# Fitting a minibinder to a DUF2922 protein

The starting design is a 93-residue minibinder that lays two strands and a helix against a DUF2922 domain-containing protein from a Syntrophomonadaceae bacterium.

Target sequence: MTQRLEMVFRSAGGRRVTLSLPDPLETLDAPTVQNVMDTIVTKNIFFSNTGDLVEVIEARITSRETVQLFEAA

Starting design: SPPRYVIENYRDENGNFKLVVVDKEDGGKVIGEFESKGDATLQLRNYKEVSKEDIKEVLKLLLRLAKLPPGYDVEVDIDDDGKITVELVPKEQ

The binder's third strand pairs with the target's backbone around S20, and its fourth pairs with the target's F47. The binder's helix presses leucines and a valine against the target's helix, around V36 and I40, with salt bridges scattered along the rim. All structures and outcomes here are computed, and none has been checked in the lab.

## The binder's sheet and nearby loops

What does N9H do? The binder's N9 sits in the first strand and has no steady contact with the target. Predicted affinity is higher. Histidine makes no lasting contact either, but the binder's E35 and S36 gain hydrogen bonds to the target's S20 and T18, respectively, and its V58 reaches the target's T39. The benefit may be indirect, through how the binder's sheet settles. N9H is carried forward, and each mutant from here is built on and compared with the best design so far.

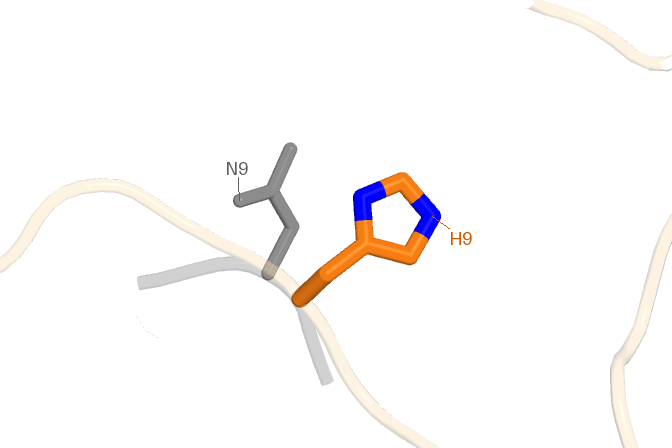
N9H, with the old side chain in gray and the new in orange; target residues are blue in the close-ups, but none is near enough to appear here. Each close-up shows one of several predicted models, with close polar atoms joined by dashes; the text counts only contacts that most of the models share.

How does Q43I fare in the fourth strand? The binder's Q43 forms a backbone hydrogen bond with the target's F47 and rests against it. The edit is predicted to weaken binding. Isoleucine keeps both interactions, so the local contacts don't explain the loss.

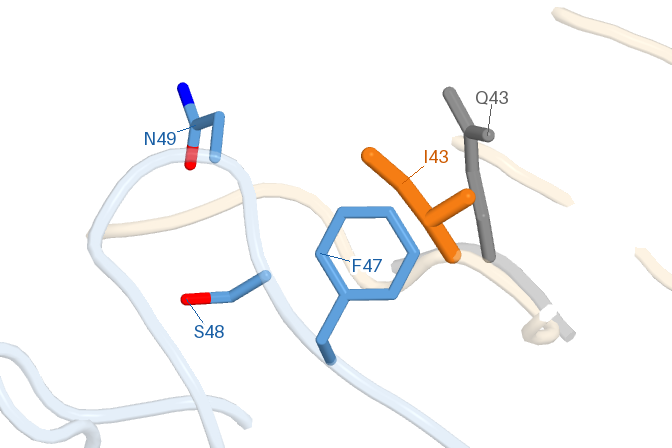
Q43I beside the target's F47, S48 and N49.

What about F34M/A66D? The binder's F34, in the third strand, leans on the target's L21, while A66, just past the binder's helix, only grazes L21, D23 and L25. Predicted affinity is about the same, and neither edit is kept. Methionine touches the target's L19 as well as L21, and aspartate stays at the fringe. A flexible hydrophobic chain seems able to stand in for the ring.

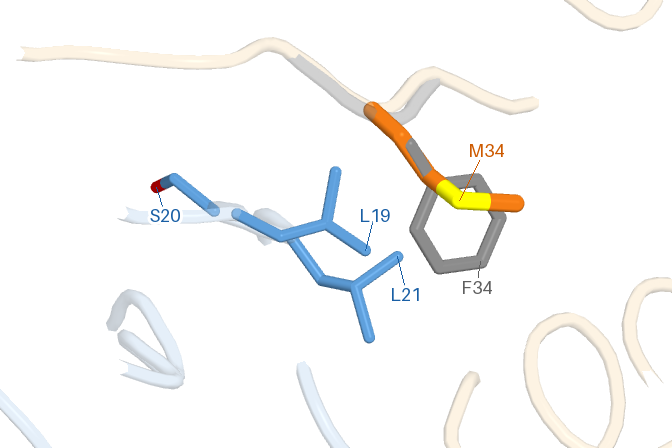
F34M with the target's L19, S20 and L21.

What happens with L42R/K67L? The binder's L42, in the fourth strand, sits against the target's F46 and L53. Its loop residue K67 touches the target's P24 and forms a salt bridge with E26. Predicted affinity is far lower. Arginine contacts only the target's V17, and the new leucine has just a backbone hydrogen bond to the target's D23. A charge in a greasy patch and a lost salt bridge could both be costly, and this mutant cannot separate them.

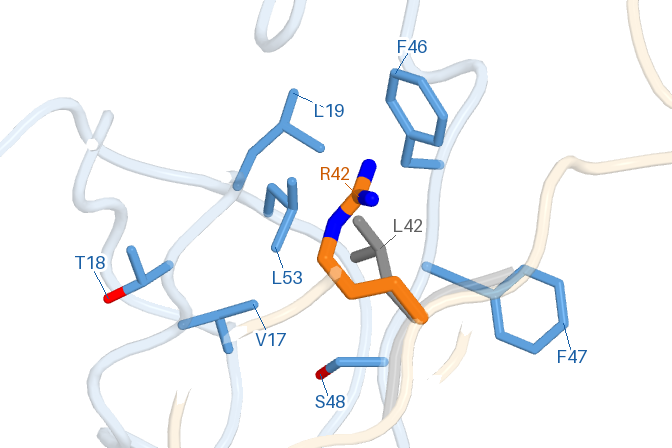
L42R among the target's V17, L19, F46 and L53.

How does the third strand respond to E35Q? The binder's E35 forms a salt bridge with the target's R4 and hydrogen bonds with S20. This mutant is predicted to weaken binding. Glutamine keeps the backbone pairing with S20 but loses the second hydrogen bond and the salt bridge. Since the two side chains are so alike in shape, charge is the likely difference.

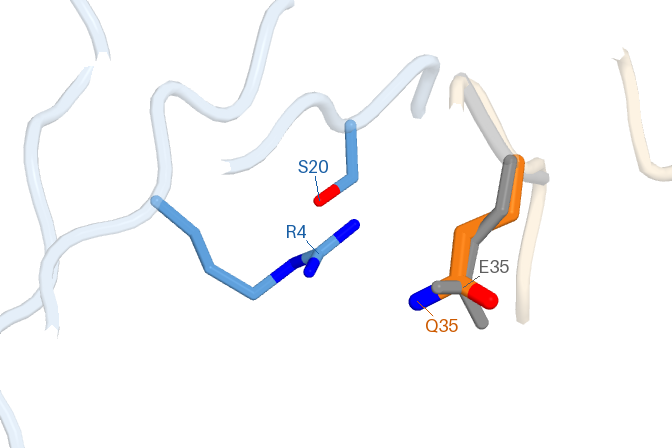
E35Q next to the target's R4 and S20.

## The helix and the fourth strand

What does E57D change? The binder's E57 reaches from the helix to form a salt bridge with the target's K43. Predicted affinity holds steady, and the edit is set aside. The shorter aspartate has no regular partner on the target, so this bridge appears dispensable, perhaps because the binder's D54 also pairs with K43.

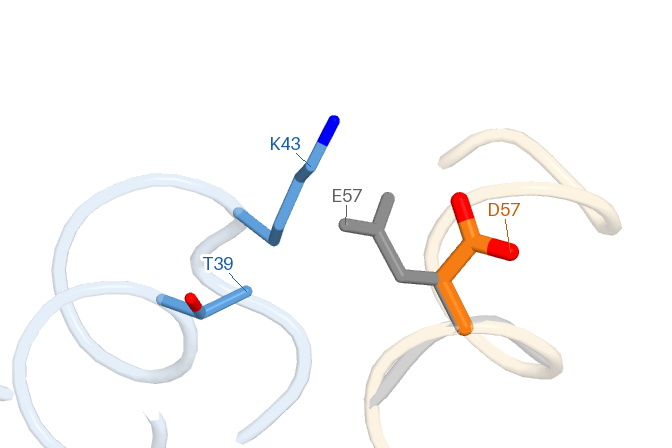
E57D near the target's T39 and K43.

Where does R45L lead? The binder's R45, just after the fourth strand, hydrogen bonds to the backbone of the target's N44 and I45, lies against both and F47, and forms a salt bridge with D52. Predicted affinity is lower. Leucine touches only the target's F46. Nonpolar contact probably cannot replace that web of polar interactions.

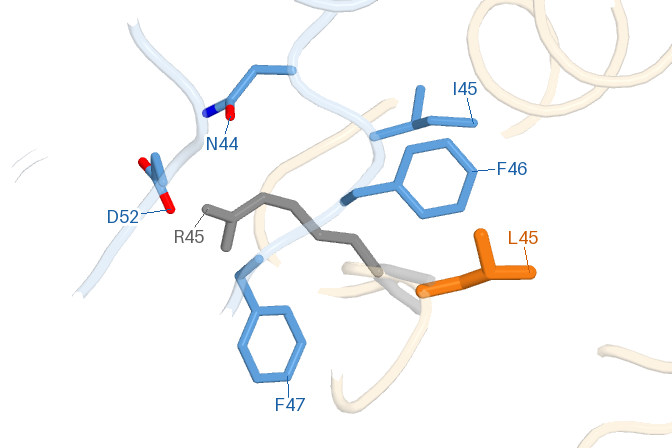
R45L with the target's N44, I45, F46, F47 and D52.

How does V58F play out? The binder's V58 points from the helix into a patch formed by the target's T39, I40, K43 and I45. The edit is predicted to weaken binding sharply. Phenylalanine reaches the target's F46 but gives up T39 and K43, and the binder's I55 comes off the target's I45. The ring is likely too bulky for the helix to sit as before.

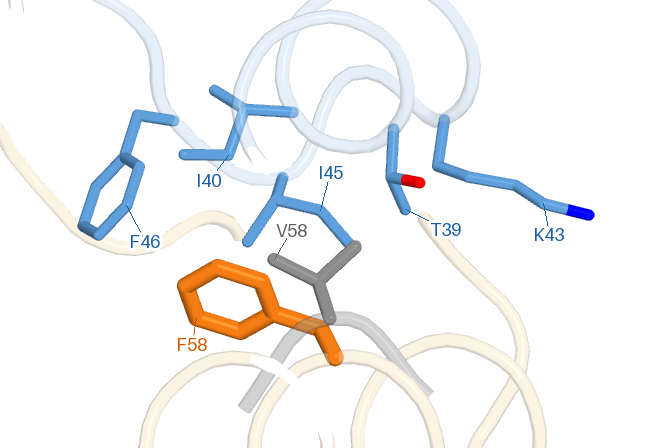
V58F among the target's T39, I40, K43, I45 and F46.

Back on the fourth strand, what comes of Q43F? The binder's glutamine pairs with the target's F47 through the backbone and also lies against it. Predicted affinity drops. Phenylalanine retains those contacts and adds the target's S48 and N49, so touching more is no guarantee of improvement. With both hydrophobic replacements falling short, this site may prefer a polar side chain.

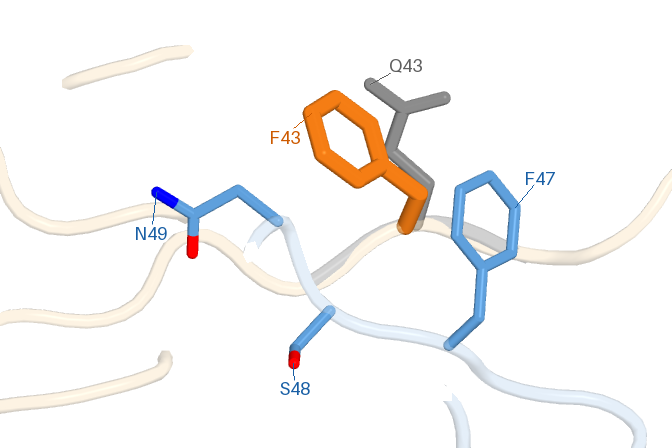
Q43F alongside the target's F47, S48 and N49.

What is the effect of V58S? Here a small polar residue replaces the binder's valine that contacts the target's T39, I40, K43 and I45. It is predicted to weaken binding. Serine holds on to I45 alone, probably leaving the patch underfilled and offering a hydroxyl where a methyl group fits better.

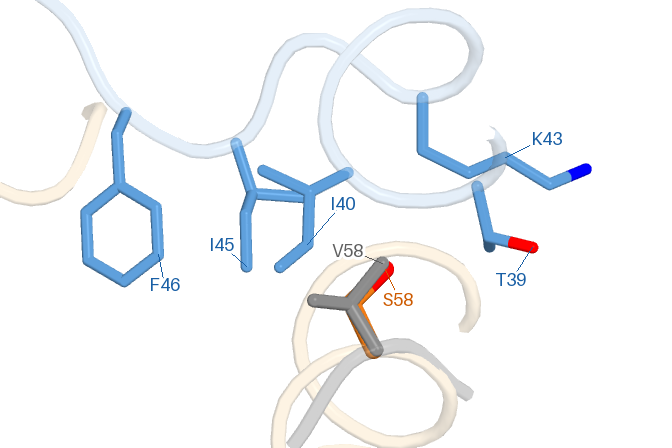
V58S facing the target's T39, I40, K43, I45 and F46.

How do V50E/E57M work together? The binder's loop residue V50 just brushes the target's K43, N44 and I45, and its E57 makes the salt bridge to K43. For this pair, predicted affinity is lower. The new glutamate finds no steady partner, while methionine lies against K43 without a charge to match it. Losing that bridge was tolerated in E57D, which casts some suspicion on V50E, though methionine could carry its own cost.

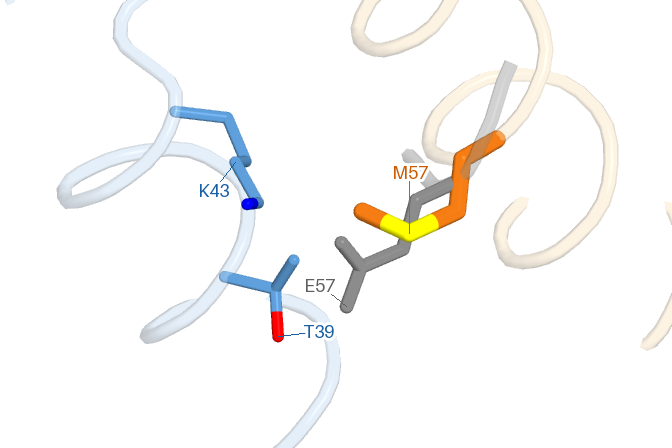
E57M near the target's T39 and K43.

What does R45S bring? The binder's arginine links the target's N44, I45, F47 and D52. The substitution is predicted to weaken binding. Serine has no consistent contact with the target, and the binder's neighboring L44 slips off the target's I45. Serine is polar, but apparently too short to span the site.

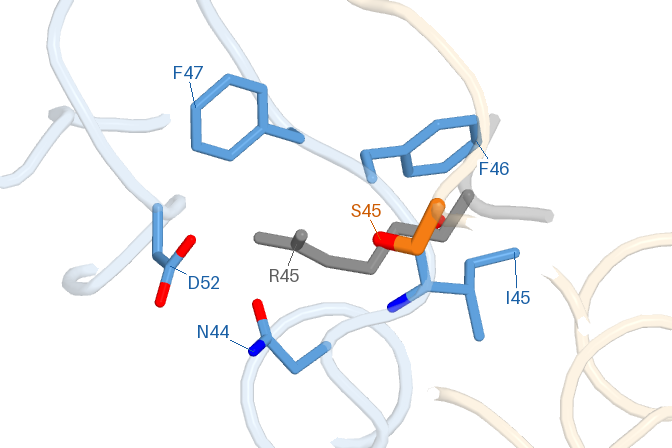
R45S with the target's N44, I45, F46, F47 and D52.

And R45Q? A neutral amide takes the place of the binder's arginine, which bonds to the target's backbone at N44 and I45 and pairs with D52. Again, predicted affinity is lower. Glutamine keeps the I45 backbone bond and rests on the target's I45, F46 and F47, but it loses N44 and offers D52 only a hydrogen bond. Arginine's charge and reach may both matter.

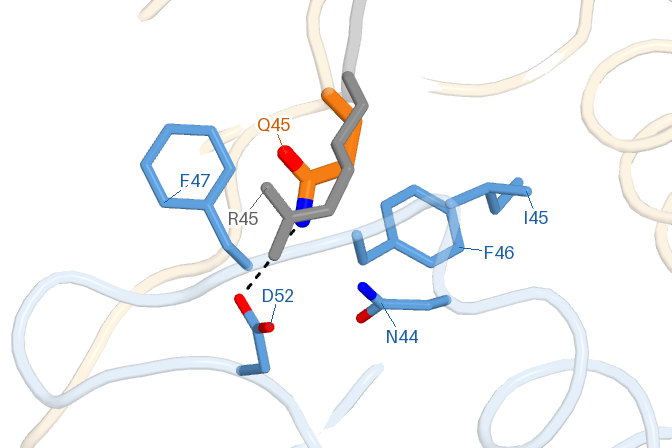
R45Q beside the target's N44, I45, F46, F47 and D52.

What follows from L42I/R45K? The binder's L42 contacts the target's F46 and L53, and its R45 ties together the target's N44, I45, F47 and D52. The combination is predicted to weaken binding. Yet isoleucine keeps the leucine's partners and adds the target's V17 and L19, and lysine reproduces arginine's contacts, salt bridge included, while adding F46. These contacts don't account for the result, and neither edit can be singled out.

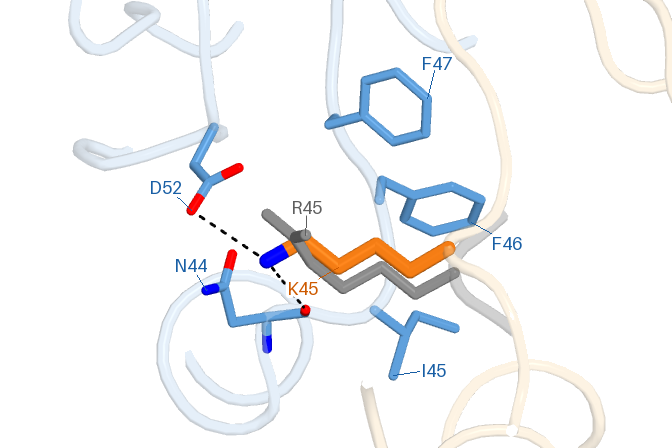
R45K with the target's N44, I45, F46, F47 and D52.

## The third strand and its surroundings

What does E35Q/L44M yield? The binder's E35 pairs with the target's R4 and S20, while its L44, in the fourth strand, covers the target's I45 and F46. Predicted affinity comes out lower. Methionine keeps the leucine's partners, and glutamine again loses the R4 salt bridge. E35Q lowered the prediction on its own, so it may be enough to explain this one.

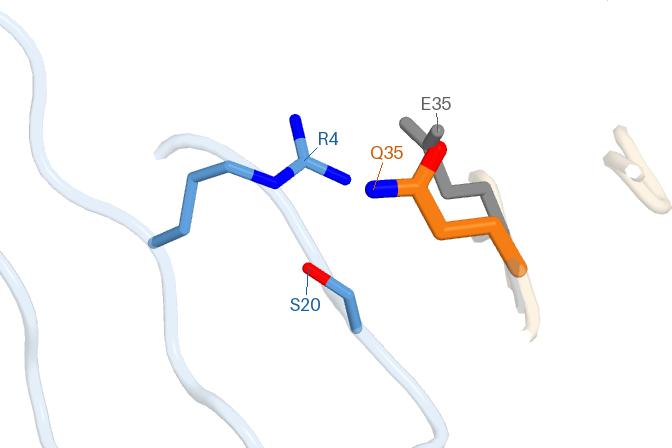
E35Q near the target's R4 and S20.

How does E33L turn out? In the best design so far, the binder's E33 merely skims the target's S20, L21 and P22. The edit is predicted to weaken binding. Leucine skims the same residues and R4 without settling against any. The contacts say little, though an acid may suit the neighborhood of the target's R4, which E33 paired with in the starting design.

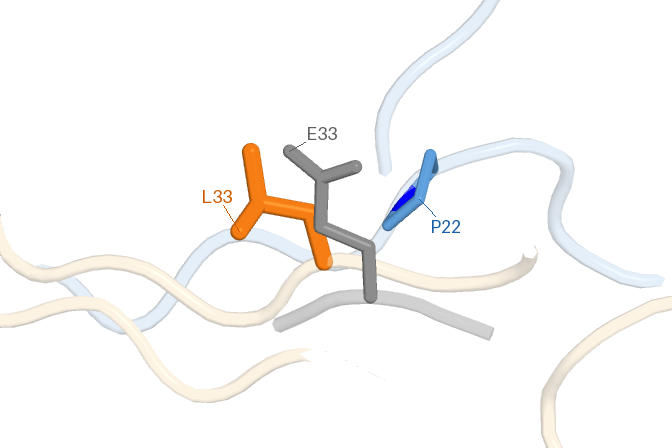
E33L beside the target's P22.

What about F34L/L65I? The binder's F34 rests on the target's L21. Its L65, in the helix, nestles against the target's L5, M7, L28 and V36 and bonds to the backbone of L25. Predicted affinity is essentially unchanged, so the pair is left behind. Leucine at 34 touches the target's L19 and L21, while isoleucine at 65 trades L5 and M7 for L21. This hydrophobic surface seems to tolerate some rearrangement.

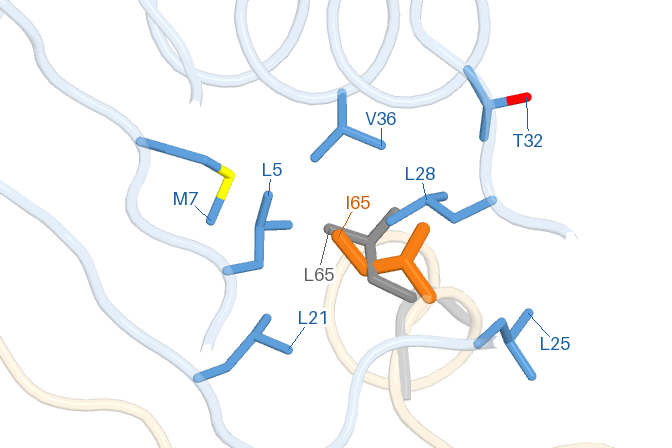
L65I among the target's L5, M7, L21, L25, L28 and V36.

What happens in the helix with V58G? This removes the binder side chain that meets the target's T39, I40, K43 and I45. Predicted affinity falls. Glycine has only a glancing contact with I45, and the binder's I55 and E57 lose their hold on the target's I45 and K43, respectively. A cavity and a floppier helix are both plausible causes.

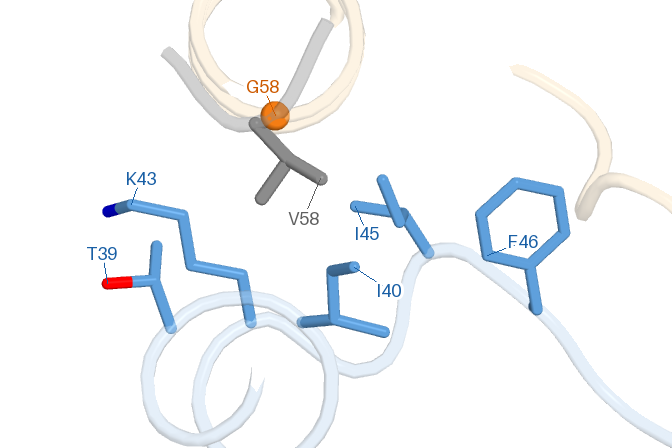
V58G opposite the target's T39, I40, K43, I45 and F46.

What does G32I/D81N do? Neither the binder's G32, in the third strand, nor its loop residue D81 has a steady contact with the target. The pair is predicted to strengthen binding, and both edits are kept. Isoleucine lightly touches the target's L21, and asparagine makes no regular contact. Elsewhere, the binder's R11 gains a hydrogen bond to the target's N49, and its F34 and A66 settle onto the target's L19 and L21, respectively, though its L65 loses the target's L5. Isoleucine favors strands far more than glycine does and may steady this one, but neither edit was tried alone.

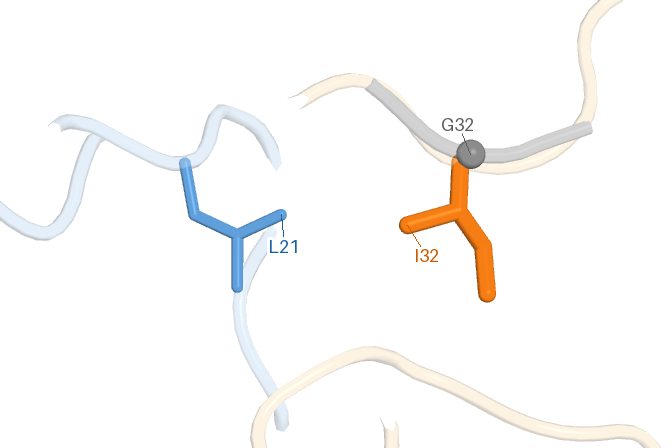
G32I near the target's L21.

## What this target wants

The best design overall is N9H/G32I/D81N. Its modelled interface is confident, and its predicted affinity is far higher than that of the starting design.

Final design: SPPRYVIEHYRDENGNFKLVVVDKEDGGKVIIEFESKGDATLQLRNYKEVSKEDIKEVLKLLLRLAKLPPGYDVEVDIDDNGKITVELVPKEQ

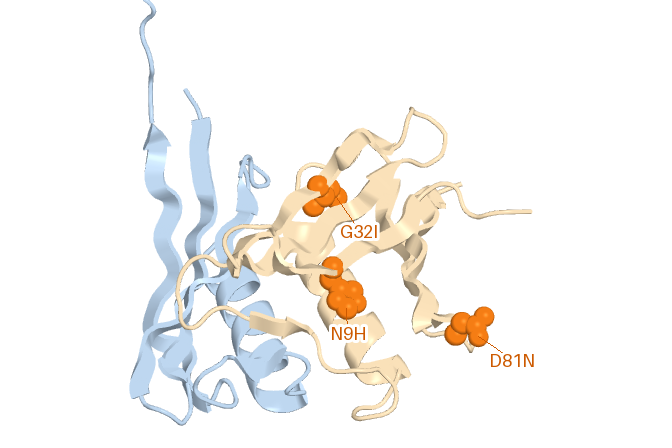
The final complex, with the target in pale blue, the binder in pale orange and the side chains that differ from the start as orange spheres.

The predictions favor a hydrophobic center framed by backbone pairing around the target's S20 and F47. The binder's L42, L44 and L62 cover the target's F46 and its neighbors, and positions 34 and 65 appear to accept more than one hydrophobic shape. Binder position 58 does best with valine, since smaller residues lose contact and phenylalanine is especially costly.

At the rim, the predictions favor glutamate at binder position 35 for the target's R4, and arginine at 45 for the target's D52 and nearby backbone. They argue against hydrophobic replacements at binder positions 33 and 43, and against combining a charge at 42 with the loss of lysine at 67. Both predicted gains come from binder positions that had no steady contact with the target, which suggests preserving the main contacts and exploring the scaffold around them.